Designing a minibinder against a Leptolyngbyaceae four helix bundle protein

A tryptophan stands out among the leucines and valines at the binding site of this target, a four helix bundle protein from Leptolyngbyaceae. Glutamates border this mostly helical patch, and a short loop lies at one edge. All structures and binding outcomes here are computed, and none has been tested by experiment.

Target sequence: MNHPFIISYRELRVYQAAIDLAVQVFEHSQTFPPEERELLTVPLLRAAQLVCVYVAQAWLRRRYHSAFIATLNQAEAEAAATQVWLELAVLGTYLDAEVGQELHHACRQVLMALDHLIEHAAA

Starting binder, 63 residues: MSDRSPADRYMRAYSERVRDPETRREMRRAIAADDLEEWFLVLGRHRGPELYRRTREVVRARR

Co-folded model of the target and the binder:
């Protein structure tokens, strides 16, 4: 069962949740108006994708406590930013309010998982 | 250094692209008041009656 060439962060539940979030955000954003591309759609996509990147980076830095925590904090900031961009998309009527609530909840679950990782490291 | 939120940056950048001076002025007032919902109501009025109606419904549901 040992696969030393496998990147273990891919087995993290929070990483899998962040990927699922980023995929859903991408799929729903395909119908956003082109005029919102630069100021809303791209920042939303980037924030959701950066959650994935920072989670992976934090895992690779896990032996260095302060770097691990700081990188998880960056993932938290991007998950929170994703929630803000989703709210703007709902206010602009580009995203259905119920879908916005579902994606916001998915962000909250990622934030909770990140908090659990930080609490474990702090102990 | 400015501690502006993503929403504040979005509103400011969008408002700079609006050509109608009255709409831009209303948007700037909403930004100064830190009133995200009013900013989107102004946007909806600018874009047309259907979008304004939908925006009003979204804003009302949040309250």
């Amino acid at each position: 069962m040992n696969h030393p060439f496998i990147i273990s962060y891919r087995e993290l539940r929070v990483y899998q949740a962040a990927i699922d979030l980023a995929v859903q955000v991408f799929e729903h954003s395909q119908t956003f108006p082109p005029e919102e591309r630069e100021l809303l759609t791209v920042p939303l996509l980037r924030a959701a994708q950066l959650v994935c990147v920072y989670v992976a980076q934090a895992w690779l830095r896990r032996r260095y406590h302060s770097a691990f925590i700081a990188t998880l904090n960056q993932a938290e900031a991007e998950a929170a930013a994703t929630q803000v961009w989703l709210e703007l998309a709902v206010l602009g009527t580009y995203l259905d309010a119920e879908v916005g609530q579902e994606l916001h909840h998915a962000c909250r679950q990622v934030l909770m998982a990140l908090d659990h990782l930080i609490e474990h490291a702090a102990a | 250094m400015s501690d502006r939120s993503p929403a504040d940056r979005y509103m400011r950048a969008y408002s700079e692209r609006v050509r109608d001076p009255e709409t831009r002025r209303e948007m700037r007032r909403a930004i100064a008041a830190d009133d995200l919902e009013e900013w989107f109501l102004v946007l909806g009025r600018h874009r047309g009656p259907e979008l304004y109606r939908r925006t009003r419904e979204v804003v009302r549901a949040r309250r």

The binder meets the target with helices 1, 3 and 4. Each variant adds one mutation to the working design, the best binder so far, and is compared with it.

Y to Q at position 10, in helix 1, probably leaves the binder holding the target far less tightly. The tyrosine hydrogen bonds to target E36 and packs against E36, L39, L40, W85 and L88. With glutamine, no reliable bound arrangement emerges. Glutamine can still hydrogen bond, so the likely loss is the broad ring that bridges two stretches of the target.

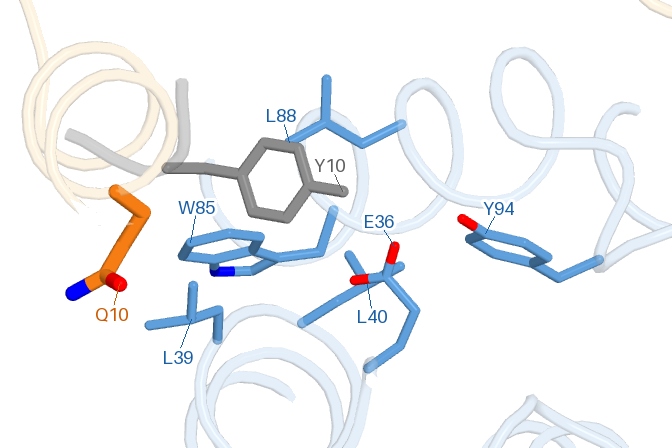
Y to Q at position 10, laid onto the earlier pose, with the old side chain gray, the new one orange, and target E36, L39, L40, W85, L88 and Y94 blue. The close-ups each come from a single predicted structure, whose polar contacts are dashed; the text counts only contacts that most of the models share.

As a variant of the working design, A to I at position 13 is predicted to be a weaker binder. Both residues rest on target L39, but binder Y14 loses its packing on E36 and binder R47 its salt bridge to E35. The branched side chain may nudge helix 1 away without reaching anything new.

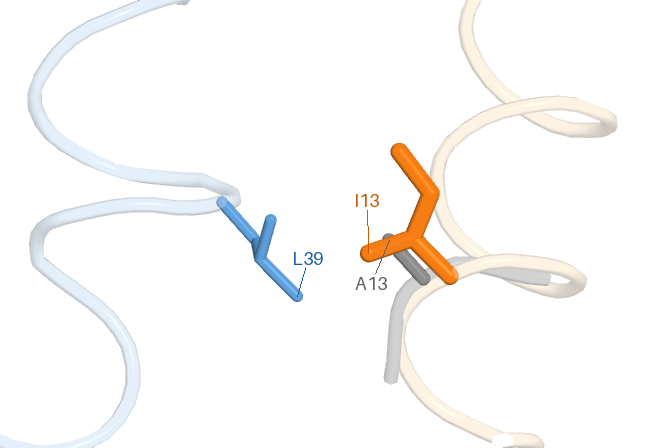
A to I at position 13, with target L39.

Were the binder to take on L to F at position 36, in helix 3, the expected result would be a large loss of binding. Leucine fits against target L88 and L91, whereas phenylalanine keeps no lasting contact. Both are hydrophobic, which suggests that the rigid ring is the wrong shape for this space.

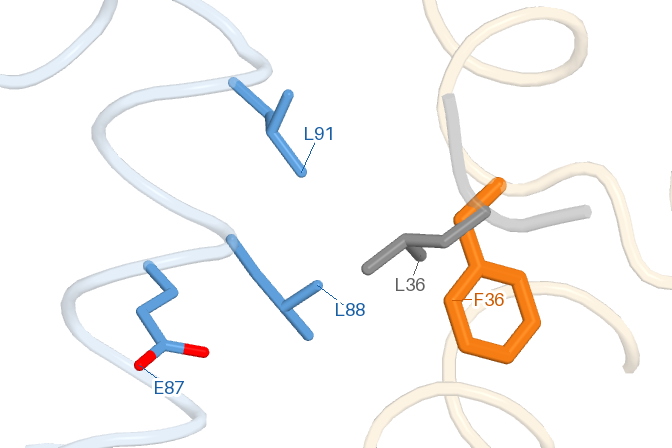
L to F at position 36, with target E87, L88 and L91.

Versus the working design, R to E at position 60 is predicted to bind about equally well. Neither side chain at this helix 4 position stays in touch with the target, which probably explains why reversing the charge matters so little.

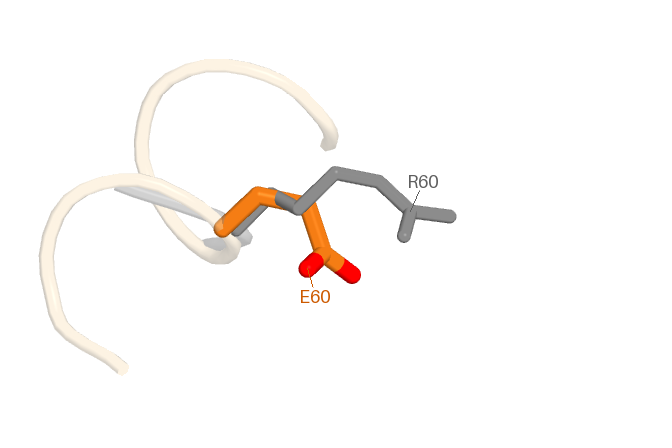
R to E at position 60, with no target residue near enough to draw.

The computed affinity conferred by F to T at position 40 trails that of the working design by a wide margin. From helix 3, phenylalanine covers target L88, L91 and G92, and the threonine variant has no convincing docked structure. A short, partly polar side chain presumably cannot fill the space over the glycine.

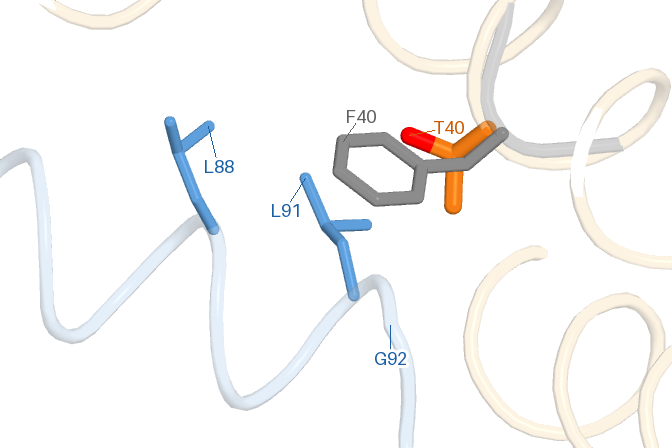
F to T at position 40, laid onto the earlier pose, with target L88, L91 and G92.

F to Y at position 40 probably leaves the binder less tightly bound. Tyrosine keeps the packing on target L88, L91 and G92 and adds a hydrogen bond to the L88 backbone, while binder R47 comes off target Y94. The new bond may not repay the cost of burying a hydroxyl and disturbing a neighbor.

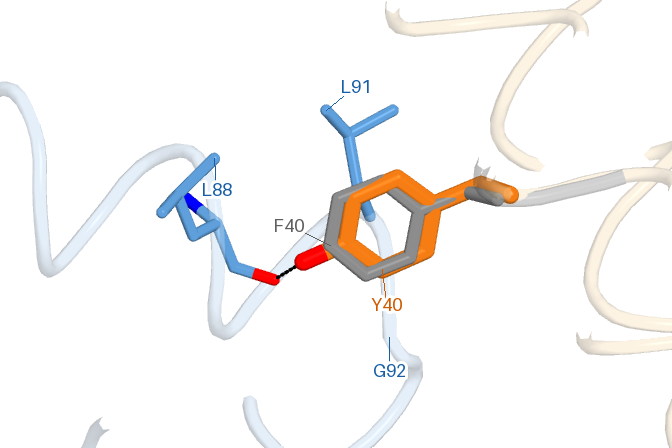
F to Y at position 40, with target L88, L91 and G92.

R to A at position 62, in helix 4, makes a much weaker binder in the prediction. Arginine forms a salt bridge with target E87 and lays its long chain against E87 and L91. Alanine reaches neither, so charge pairing and packing go together, and this variant cannot separate their contributions.

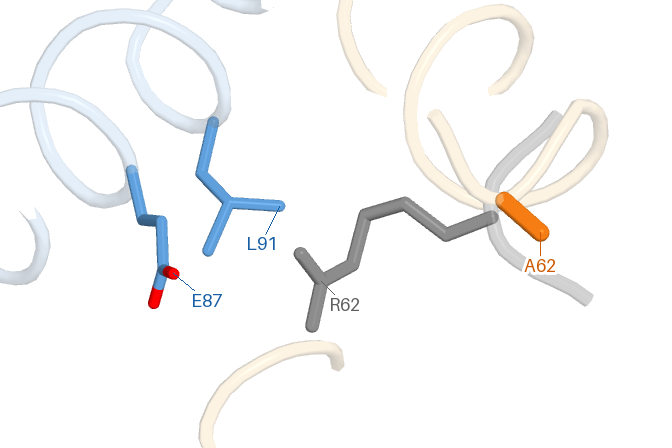
R to A at position 62, with target E87 and L91.

With L to I at position 36, the expected result is essentially no change in binding. Isoleucine only grazes target L88 and L91, where leucine packs against both. Given the phenylalanine result, a compact aliphatic side chain seems to matter more here than close contact. The working design keeps leucine.

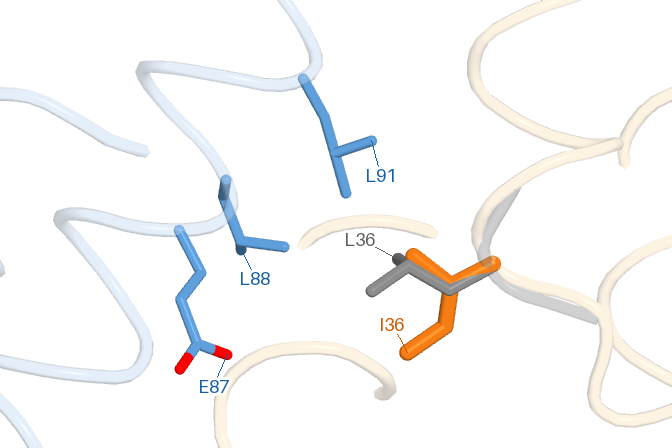
L to I at position 36, with target E87, L88 and L91.

Versus the working design, P to L at position 6 is predicted to bind better. Proline, early in helix 1, touches target V84 and W85. Leucine keeps both and extends to A81, and binder D3 now settles against V84. Fuller coverage of this nonpolar patch is a plausible cause, and the mutation joins the working design.

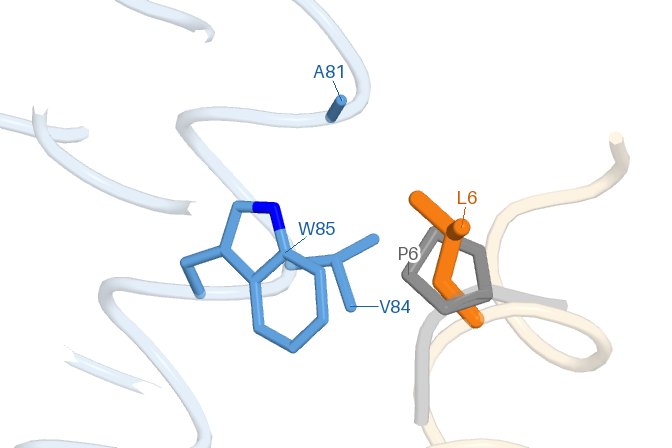
P to L at position 6, with target A81, V84 and W85.

The modelled affinity with R to E at position 53 roughly equals that of the working design. This helix 4 position makes no regular target contact with either residue. Binder R62 does lose its salt bridge to target E87, with no evident penalty, hinting that its packing also counts. The mutation is not kept.

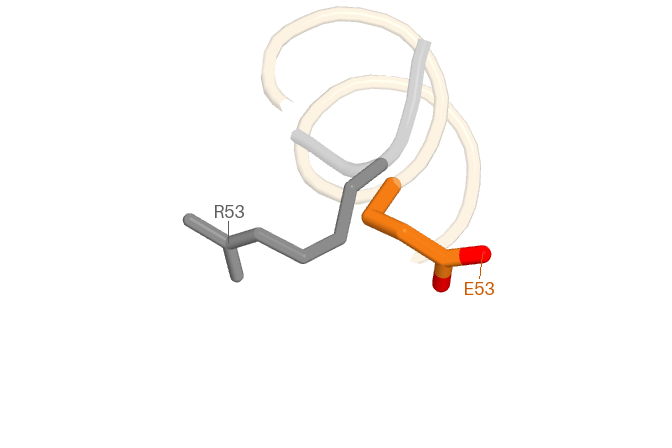
R to E at position 53, with no target residue near enough to draw.

Y to R at position 14, in helix 1, probably leaves the binder holding the target more tightly. Tyrosine packs on target E36 and L39. Arginine still lies against L39 and forms a salt bridge with E36, although binder Y10 gives up its packing on that glutamate. A long, positive side chain seems well suited to this border between nonpolar and acidic surface. R14 is carried forward alongside L6.

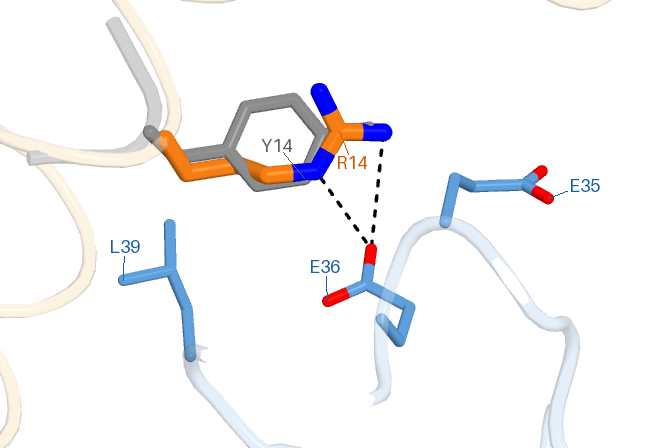
Y to R at position 14, with target E35, E36 and L39.

As a variant of the working design, R to E at position 28 is predicted to be about as effective a binder. The position lies in helix 2, and neither residue engages the target, so arginine stays.

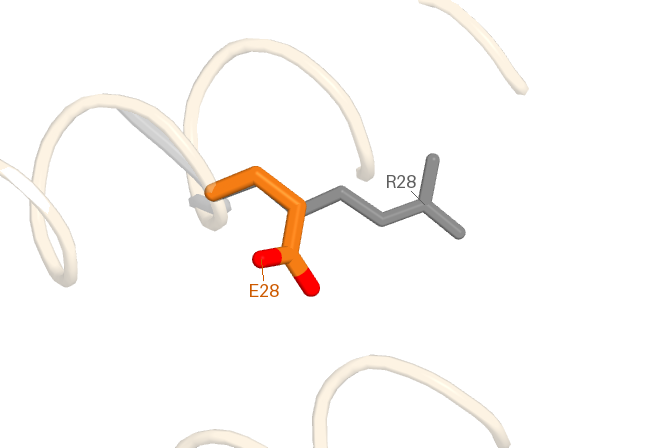
R to E at position 28, with no target residue near enough to draw.

Were the binder to take on A to M at position 7, the expected result would be a loss of binding. Alanine in helix 1 sits against target L88. Methionine also reaches V84 and E87, but binder L36 loses its hold on L88. The longer side chain appears to crowd a neighbor, so touching more of the target brings no benefit.

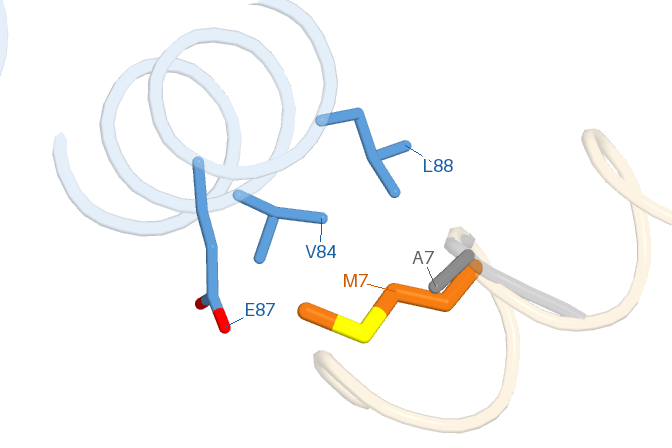
A to M at position 7, with target V84, E87 and L88.

Versus the working design, R to Y at position 54 is predicted to bind far worse. Arginine reaches from helix 4 to the target loop, packing on T93 and hydrogen bonding to its backbone. Tyrosine retains only the packing. Losing that bond may contribute, as may swapping a flexible, positive side chain for a stiff ring.

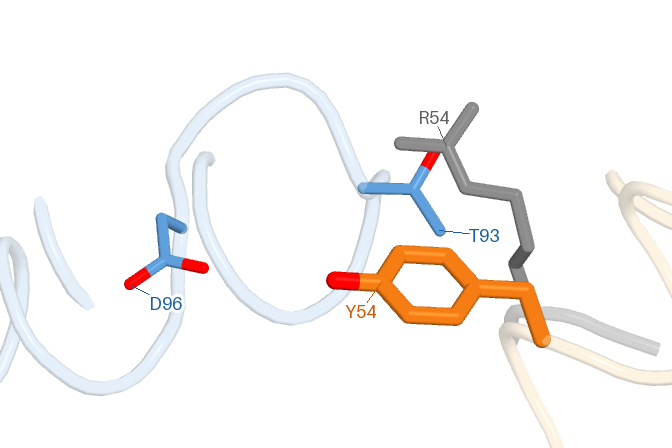
R to Y at position 54, with target T93 and D96.

The computed affinity conferred by F to E at position 40 falls far below that of the working design. Glutamate touches only target L91, giving up L88 and G92. It probably covers too little of the patch while placing a negative charge on nonpolar surface.

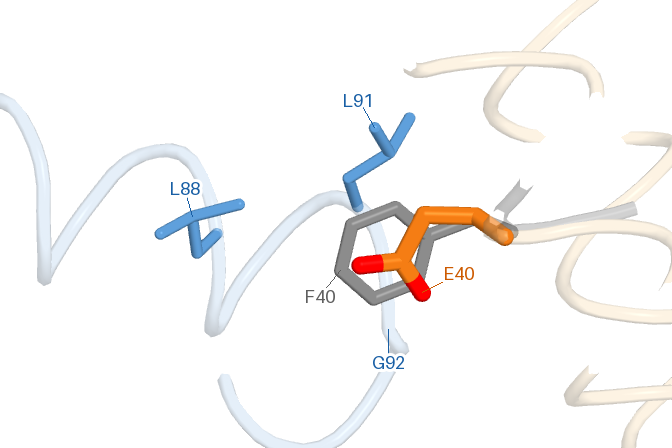
F to E at position 40, with target L88, L91 and G92.

L to A at position 51, in helix 4, probably leaves the binder more tightly bound. Both residues only brush target T93, so direct contacts do not explain the gain. Binder R47 moves its hydrogen bond from target Y94 to T93, perhaps because the smaller alanine gives it room along the loop. A51 enters the working design.

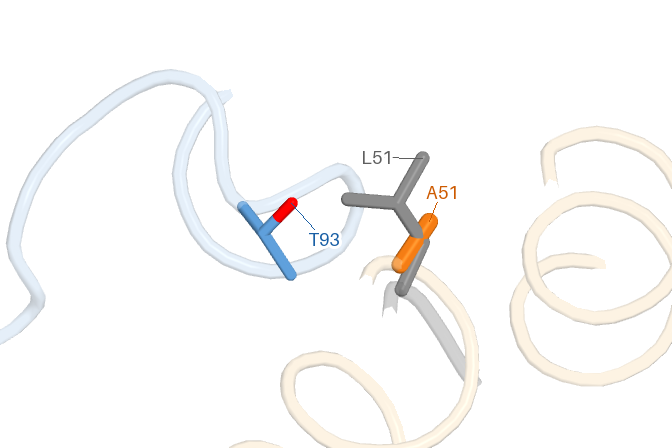
L to A at position 51, with target T93.

F to M at position 40 gives a weaker binder in the prediction. Methionine packs on target L88 and L91 but misses G92, and binder D3 loses contact with V84. Across the substitutions here, the large side chains without charge, methionine and tyrosine, cost less than threonine or glutamate. The site seems to prefer a flat, wholly nonpolar ring.

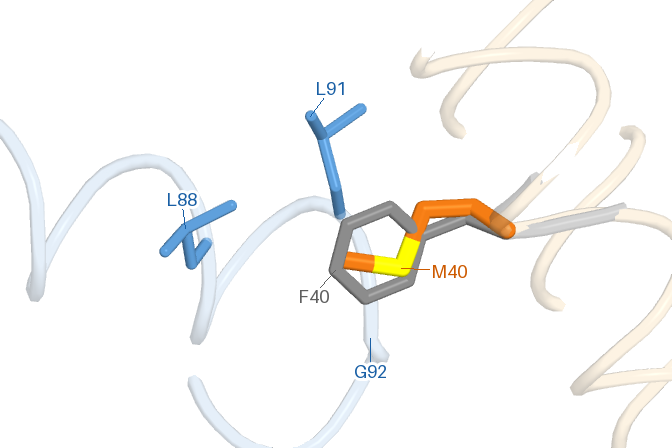
F to M at position 40, with target L88, L91 and G92.

With L to H at position 6, little or no change in binding is expected. Histidine packs on target A81 and W85 but lets go of V84. Both leucine and histidine reach A81, which proline does not, so reach may matter more here than strict hydrophobicity. Leucine is retained.

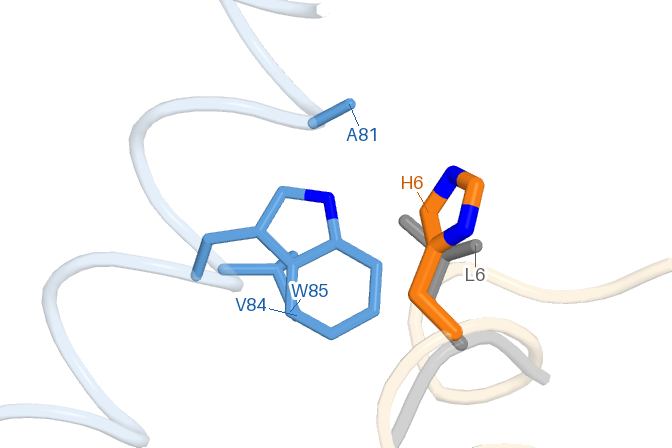
L to H at position 6, with target A81, V84 and W85.

The best design overall carries P to L at position 6, Y to R at position 14 and L to A at position 51. It is predicted to bind far better than the starting binder, with a confidently modelled interface.

Final binder: MSDRSLADRYMRARSERVRDPETRREMRRAIAADDLEEWFLVLGRHRGPEAYRRTREVVRARR

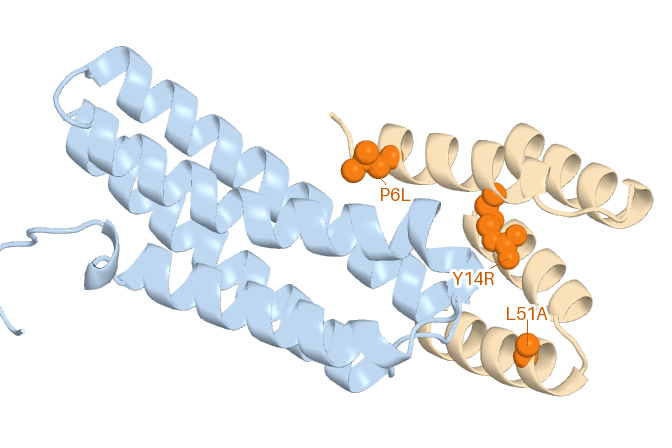
The final complex, with the target pale blue, the binder pale orange, and side chains that differ from the start shown as orange spheres.

The predictions favor a closely fitted nonpolar center over target L39, W85, L88, L91 and G92. On the binder, that means tyrosine at position 10, phenylalanine at 40, leucine or isoleucine at 36, and leucine or histidine at 6 to reach target A81. Around this center they favor arginines: binder R14 pairs with target E36, R62 with E87, and R54 lies against T93. Binder R17, paired with target E38, and R47, along the loop, complete the rim, though neither is mutated here.

Alanine is favored at binder positions 7, 13 and 51, where the larger residues examined seem to crowd their surroundings. The predictions also argue against glutamine at 10, a ring at 36 or 54, alanine at 62, and short or charged side chains at 40. Reversing the charge at 28, 53 or 60, outside the contact surface, is expected to make little difference.